Interviewer: The target is the bacterial acyl-coenzyme A thioesterase PaaI.

Target sequence: MHEKYIINLFNNCEVGRLLGIELCDLREGFAKGKLTIKKKHTNIFGTVHGGILFTLADHVGGACGNTLGKKSLLVESAIQYIKAVNEGDTVLAEAAVSHRGKKIGRIDIRIYRENMEIVALMHMIFYIGSDDHCPETD

Starting minibinder: DDLSIYVFDVSIQRIEGDYVVLVRVFDPDGNYITAAILAYDEPPTDDDLDEAIESAKGVLVVTLELLRRYRGN

Predicted starting complex, target first:
Amino acid sequence: MHEKYIINLFNNCEVGRLLGIELCDLREGFAKGKLTIKKKHTNIFGTVHGGILFTLADHVGGACGNTLGKKSLLVESAIQYIKAVNEGDTVLAEAAVSHRGKKIGRIDIRIYRENMEIVALMHMIFYIGSDDHCPETD
Amino acid sequence: DDLSIYVFDVSIQRIEGDYVVLVRVFDPDGNYITAAILAYDEPPTDDDLDEAIESAKGVLVVTLELLRRYRGN
């Protein structure tokens, strides 16, 4: 029930719609999304712009964080680019909670091609506030 | 691995009455590698900051192993 609400919220998020990011799976502490790389996602050399991969991971990681039921504030995130991604590739992002404390949470995201080749790793670190919330609607 | 070559940058900020300590880790070339974060309900002591740095070292070791594995080096 909460998963369907979050999926609807995520699918109506303007940044995700602009880029074509699709949420594929959502459950407590886990999210999966995908993106098929089009020309608009690539730099002048035909490889995906790194910011596109960051945004994919951020949106899927955000959906993962929203399954935890408390409003949280992103404090820090970083991505490590491992392999190039080109126009025509479909990439998937899997986000999972790797640490959940009372005040601090960490979500790790891996991005991979359909052939399971890892192309990027990202982390997101959150401060967990005291307020309960329903994820914000567009 | 010799972690002494890495730079640990400590910052503190107030969020909802907590003191949030963020430790960012950089390699010798200045590339940002990873971070650790801890929260305290009082101003952190020197021992608390040492704890945060040790936490960042733990995260760094795991991160370096993953990068080595997936970059094929």

Designer: All structures and outcomes discussed here are computed predictions rather than experimental measurements.

Interviewer: What does L66->I/Y70->K/R71->H do in the binder's helix?

Designer: It is predicted to be damaging. In the starting design, our baseline, Y70 rests against the target's I82, I118 and L121, while R71 hydrogen-bonds to target Q80 and the Y81 backbone. L66 only grazes the target. The variant has no reliable pose. Lysine may suit that hydrophobic patch poorly, but its effect isn't isolated.

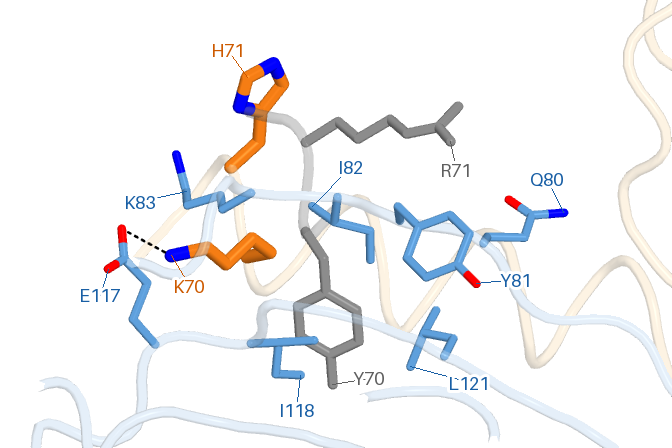
Y70->K/R71->H near target Q80, Y81, I82, I118 and L121, with old side chains gray, new ones orange and target residues blue. Dashes in these pictures mark polar contacts in a single prediction; a bond that most other predictions lack is treated as absent in the text.

Interviewer: How about I37->R/Y70->H?

Designer: That design is predicted to bind worse and cannot be placed with confidence. Binder I37, on the third strand, lies against target V75, I104 and I125. Arginine would bring charge among those nonpolar groups, while histidine offers less hydrophobic surface at 70. Either could hurt.

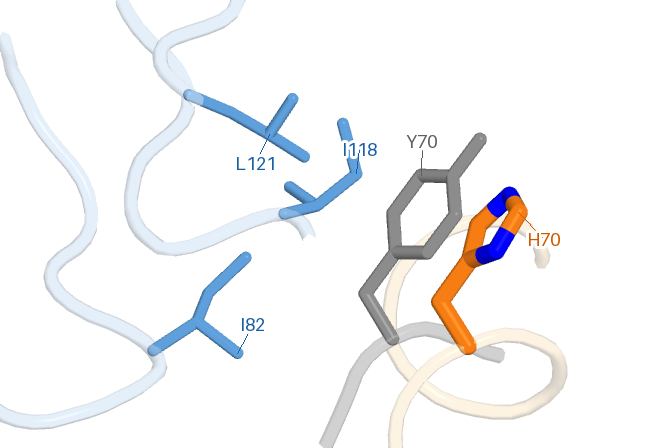
Y70->H laid onto the baseline pose, beside target I82, I118 and L121.

Interviewer: And Q13->A/I15->V/L66->M?

Designer: Predicted binding is worse, with no dependable pose. On the binder's first strand, I15 touches target L73 and Y127, and Q13 skims target V75. Shortening both may leave that surface less well covered, although the methionine in the helix could also contribute.

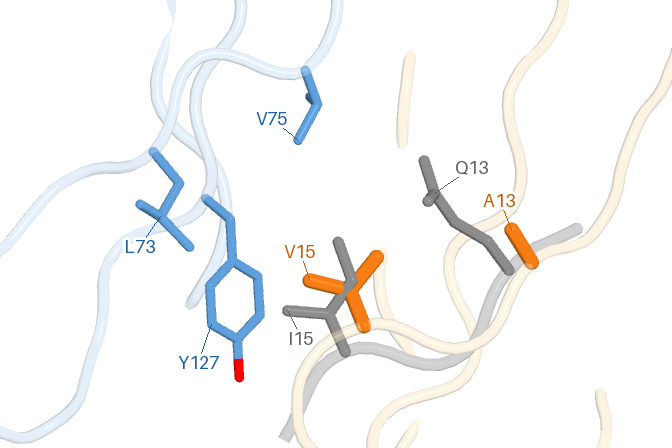
I15->V/Q13->A with target L73, V75 and Y127.

Interviewer: What happens with Y32->S/I37->M/A39->Y?

Designer: These swaps are predicted to be damaging. The binder's loop residue Y32 contacts target E76 and A78, while I37 and A39 both meet target I104. Serine removes a ring, and the other swaps may crowd the third strand, but the new arrangement is too uncertain to tell.

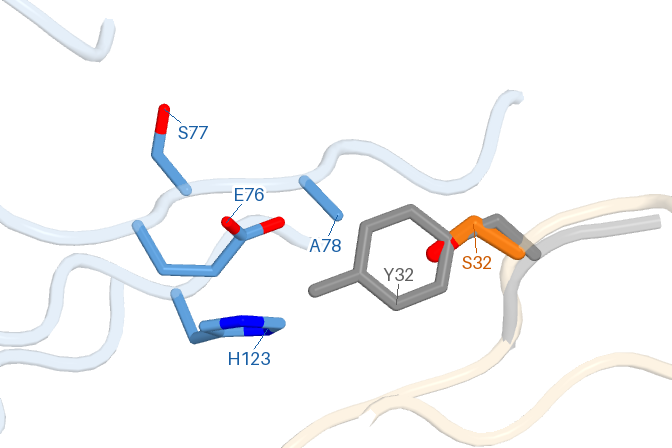
Y32->S overlaid on the baseline pose, near target E76, A78 and H123.

Interviewer: What about A35->L/L38->W/Y70->F?

Designer: It is predicted to bind worse, so the start remains the baseline. Binder A35 bonds to target R106 through its backbone, and L38 hardly reaches target I104. Added bulk on that strand, or losing the hydroxyl at 70, might explain why no convincing pose emerges.

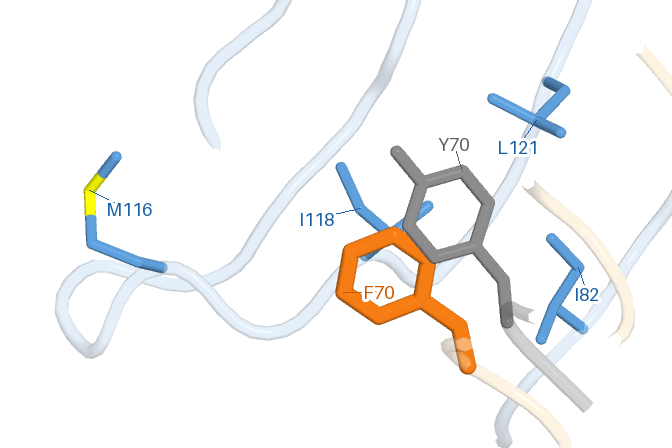
Y70->F among target I82, M116, I118 and L121.

Interviewer: How does I15->Y/V59->Q/T63->M fare?

Designer: It is predicted to be advantageous and becomes the baseline. Y15 keeps the contacts with target L73 and Y127, including the backbone hydrogen bond, and also reaches V75. In the helix, M63 meets target Q80 where threonine had no stable contact, while position 59 still only brushes target R106. Binder L66 settles against target L121, though R71 loses its bond to Q80. Broader coverage by the larger side chains plausibly helps, but the credit can't be divided.

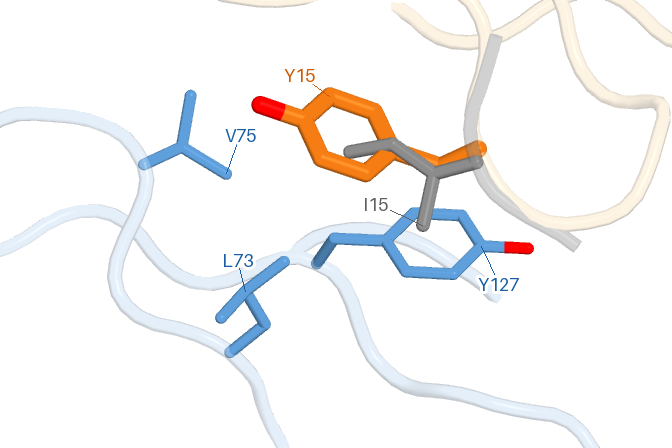
I15->Y beside target L73, V75 and Y127.

Interviewer: What follows from I33->V/A36->D?

Designer: Binding is predicted to improve, and both third-strand swaps carry forward. V33 retains the backbone hydrogen bond to target Q80. Position 36, previously without a lasting contact, now grazes target R106 and I125, and its negative charge may complement the arginine. Nearby, binder T34 bonds to R106, and Y32 to target H123. These gains seem to outweigh the packing that binder I37 loses with V75 and A39 with I104.

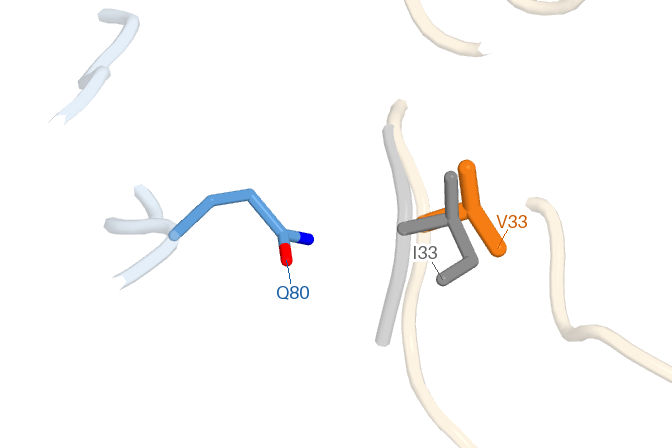
I33->V next to target Q80.

Interviewer: And D18->I alone?

Designer: That is predicted to be severely damaging. D18, on the binder's second strand, forms a salt bridge with target K103 and a hydrogen bond with target Y127. An isoleucine side chain can make neither, and no reliable pose remains. Since nothing else changes, this argues strongly that those polar interactions matter.

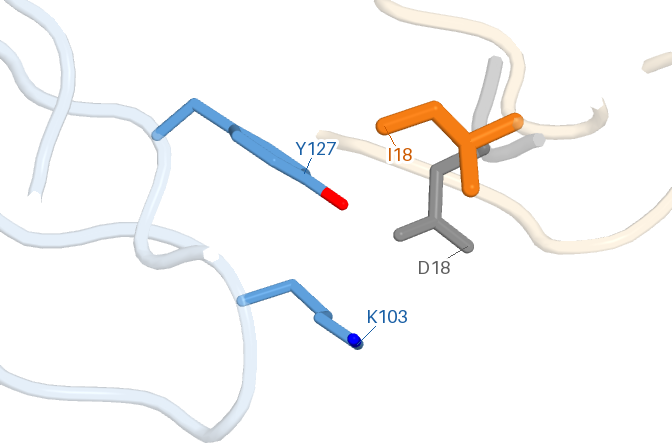
D18->I laid onto the baseline pose, with target K103 and Y127.

Interviewer: What does R24->P/L66->A/Y70->R give?

Designer: A design predicted to bind far worse, with no trustworthy placement. Binder R24 forms a salt bridge with target E76, while L66 and Y70 share target L121. Proline could distort the second strand, alanine removes hydrophobic surface, and arginine brings charge to a nonpolar patch. Any of these could contribute.

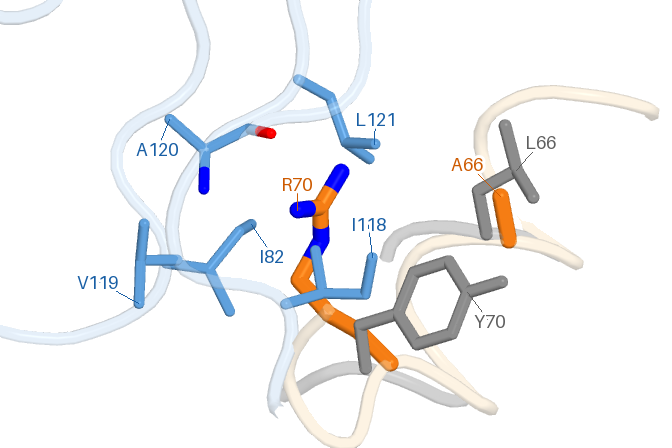
Y70->R/L66->A overlaid on the baseline pose, near target I82, I118 and L121.

Interviewer: How about G17->D/I37->A/Q59->V?

Designer: This set is predicted to be advantageous, making it the new baseline. A37 still touches target I104 but gives up I125. On the binder's second strand, V20 now reaches target I104 and L22 reaches V75, so the smaller residue may let the sheet settle closer. Binder E16 also gains a hydrogen bond to target Y127, while M63 loses Q80. Loop position 17 makes no persistent contact either way, and restoring V59 reduces its contact with target R106. Their indirect effects can't be excluded.

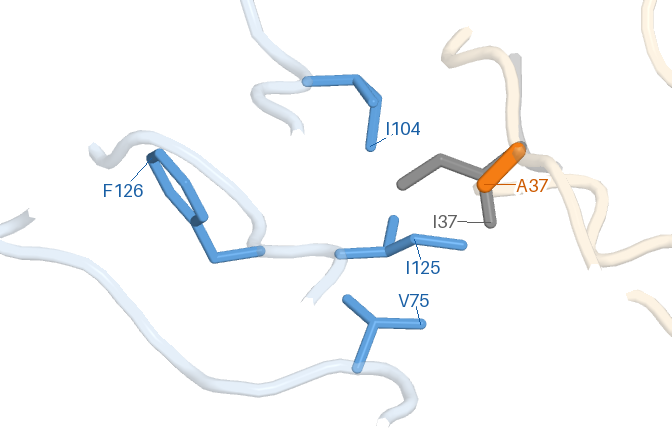
I37->A with target V75, I104 and I125.

Interviewer: What happens with R24->Y/A37->W/V59->Y?

Designer: Much worse binding is predicted, and the pose is unresolved. Tryptophan may not fit where binder A37 meets target I104, consistent with arginine and methionine there also appearing in poorer designs. However, Y24 also gives up the salt bridge to target E76, and Y59 adds bulk near target R106.

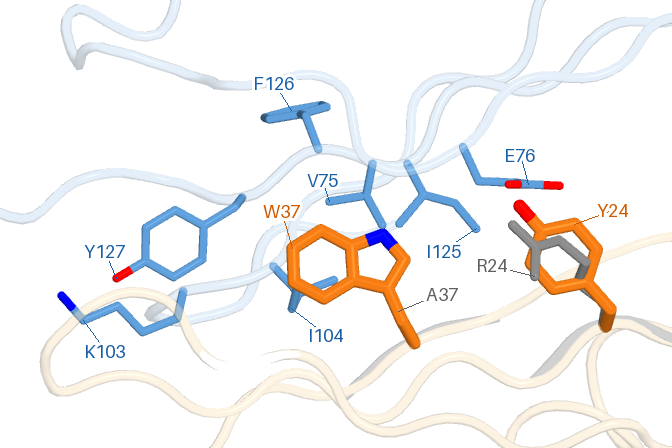
A37->W/R24->Y laid onto the baseline pose, near target V75, E76, I104 and I125.

Interviewer: And L49->I?

Designer: It is predicted to be tolerated, with no real change, so the baseline stays. Neither side chain makes a stable target contact from this helix position, and the two are alike in size and hydrophobicity.

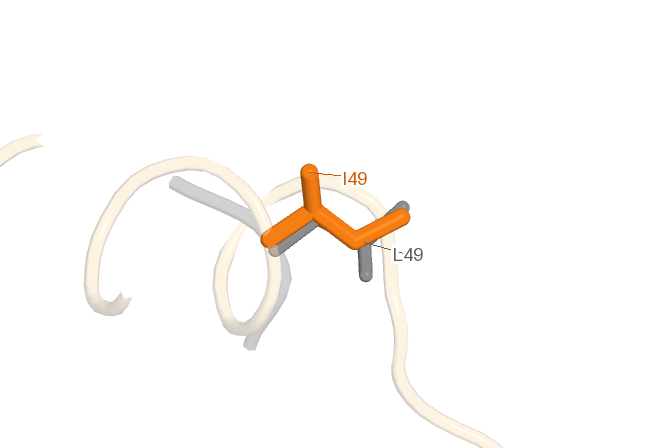
L49->I, with no target residue near enough to show.

Interviewer: How does D18->L/Y32->L/R71->A come out?

Designer: It is predicted to be highly damaging, leaving no credible pose. The swaps remove side chains that bond to the target: D18 to K103 and Y127, Y32 to E76 and H123, and R71 to Y81 and, in this baseline, Q80 again. Given the result with isoleucine, losing D18 might be enough by itself.

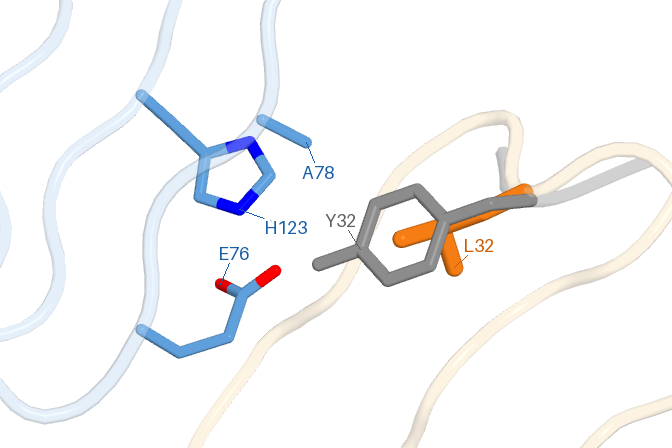
Y32->L beside target E76, A78 and H123.

Interviewer: What about T34->K/L38->M on the third strand?

Designer: The pair is predicted to bind worse. T34 hydrogen-bonds to target R106, whereas lysine puts a positive charge beside that arginine. K34 does touch target H123 and form a salt bridge with target D108, and binder D36 pairs with R106. But binder Y32 loses H123, and A35 loses its backbone bond to R106. Position 38 only skims target I104 either way, so repulsion and rearrangement around K34 seem the likelier cause.

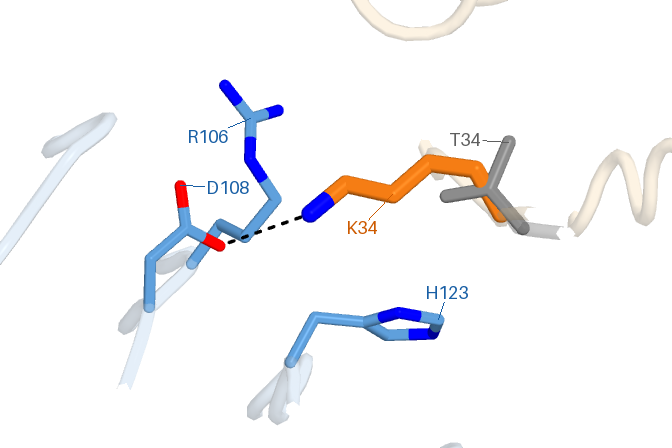
T34->K among target R106, D108 and H123.

Interviewer: What comes of E16->M/R24->N/Y32->T?

Designer: They are predicted to be tolerated, without a gain, and aren't carried forward. In its loop, M16 trades hydrogen bonds to target Y127 and S130 for new packing against H133 and P135. N24 loses the salt bridge to target E76, and T32 keeps only the backbone bond to target Q80, while binder A35 gains contact with E76. The new packing may compensate, so R24 and Y32 appear replaceable, at least in this combination.

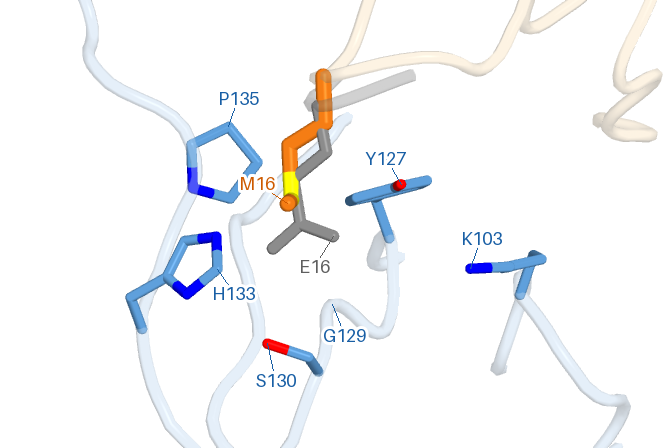
E16->M near target Y127, S130, H133 and P135.

Interviewer: And S4->D?

Designer: Predicted binding is essentially unchanged, and the baseline holds. This binder loop position has no lasting contact as serine or aspartate, so the added charge has no evident partner on the target.

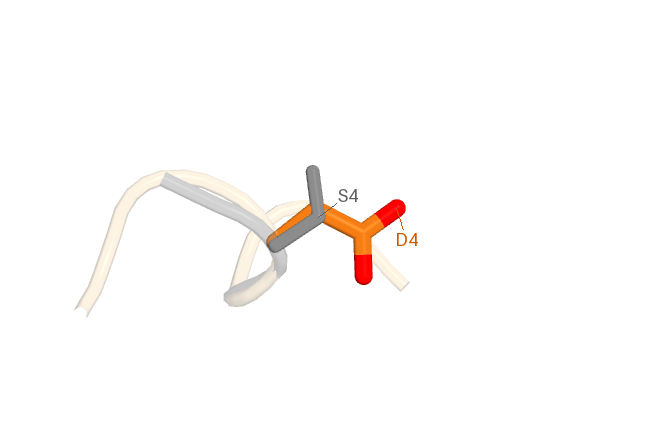
S4->D, with no target residue within drawing range.

Interviewer: What does T34->V do?

Designer: It is predicted to bind better and is kept. Replacing threonine's hydroxyl with a methyl group gives up the hydrogen bond to target R106, and valine lies against target H123 instead. The backbone bond from binder A35 switches from R106 to H123, while binder Y32 lets go of H123. In the helix, M63 gains target Q80 and L121. A compact, uncharged, nonpolar residue here seems to seat both strand and helix better than threonine or lysine does.

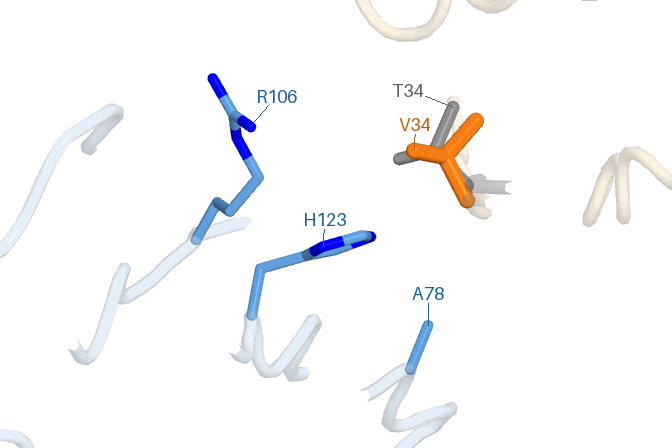
T34->V with target A78, R106 and H123.

Interviewer: Which design is best overall?

Designer: That one, which is predicted to bind far better than the start and has a confidently modelled interface. It carries I15->Y/G17->D/I33->V/T34->V/A36->D/I37->A/T63->M.

Final sequence: DDLSIYVFDVSIQRYEDDYVVLVRVFDPDGNYVVADALAYDEPPTDDDLDEAIESAKGVLVVMLELLRRYRGN

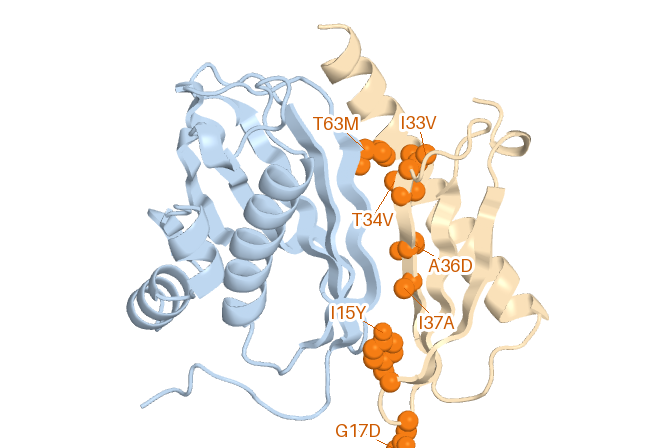
The final complex, with the target pale blue, the binder pale orange and side chains that differ from the start as orange spheres.

Interviewer: So what does this target want from a binder?

Designer: The predictions favor hydrophobic coverage of its strands, held in place by polar bonds. The clearest evidence, from single swaps, is for aspartate at binder position 18, facing target K103 and Y127, and valine at 34, against target H123. The backbones of binder residues 33 and 35 bond to target Q80 and H123.

With less certainty, the grouped swaps favor tyrosine at 15 over target L73, V75 and Y127, a small residue at 37, and methionine at 63. The binder's V20 and L22 extend the sheet's coverage. Its helix presents L66, L67 and Y70 to the patch formed by target I82, I118 and L121, with R71 bonding alongside.

The predictions argue against hydrophobic replacements for D18 and, more tentatively, against positive charge at 34 or long or bulky residues at 37. Y70 is also best retained, since every design replacing it is predicted to bind worse, though always in the company of other swaps.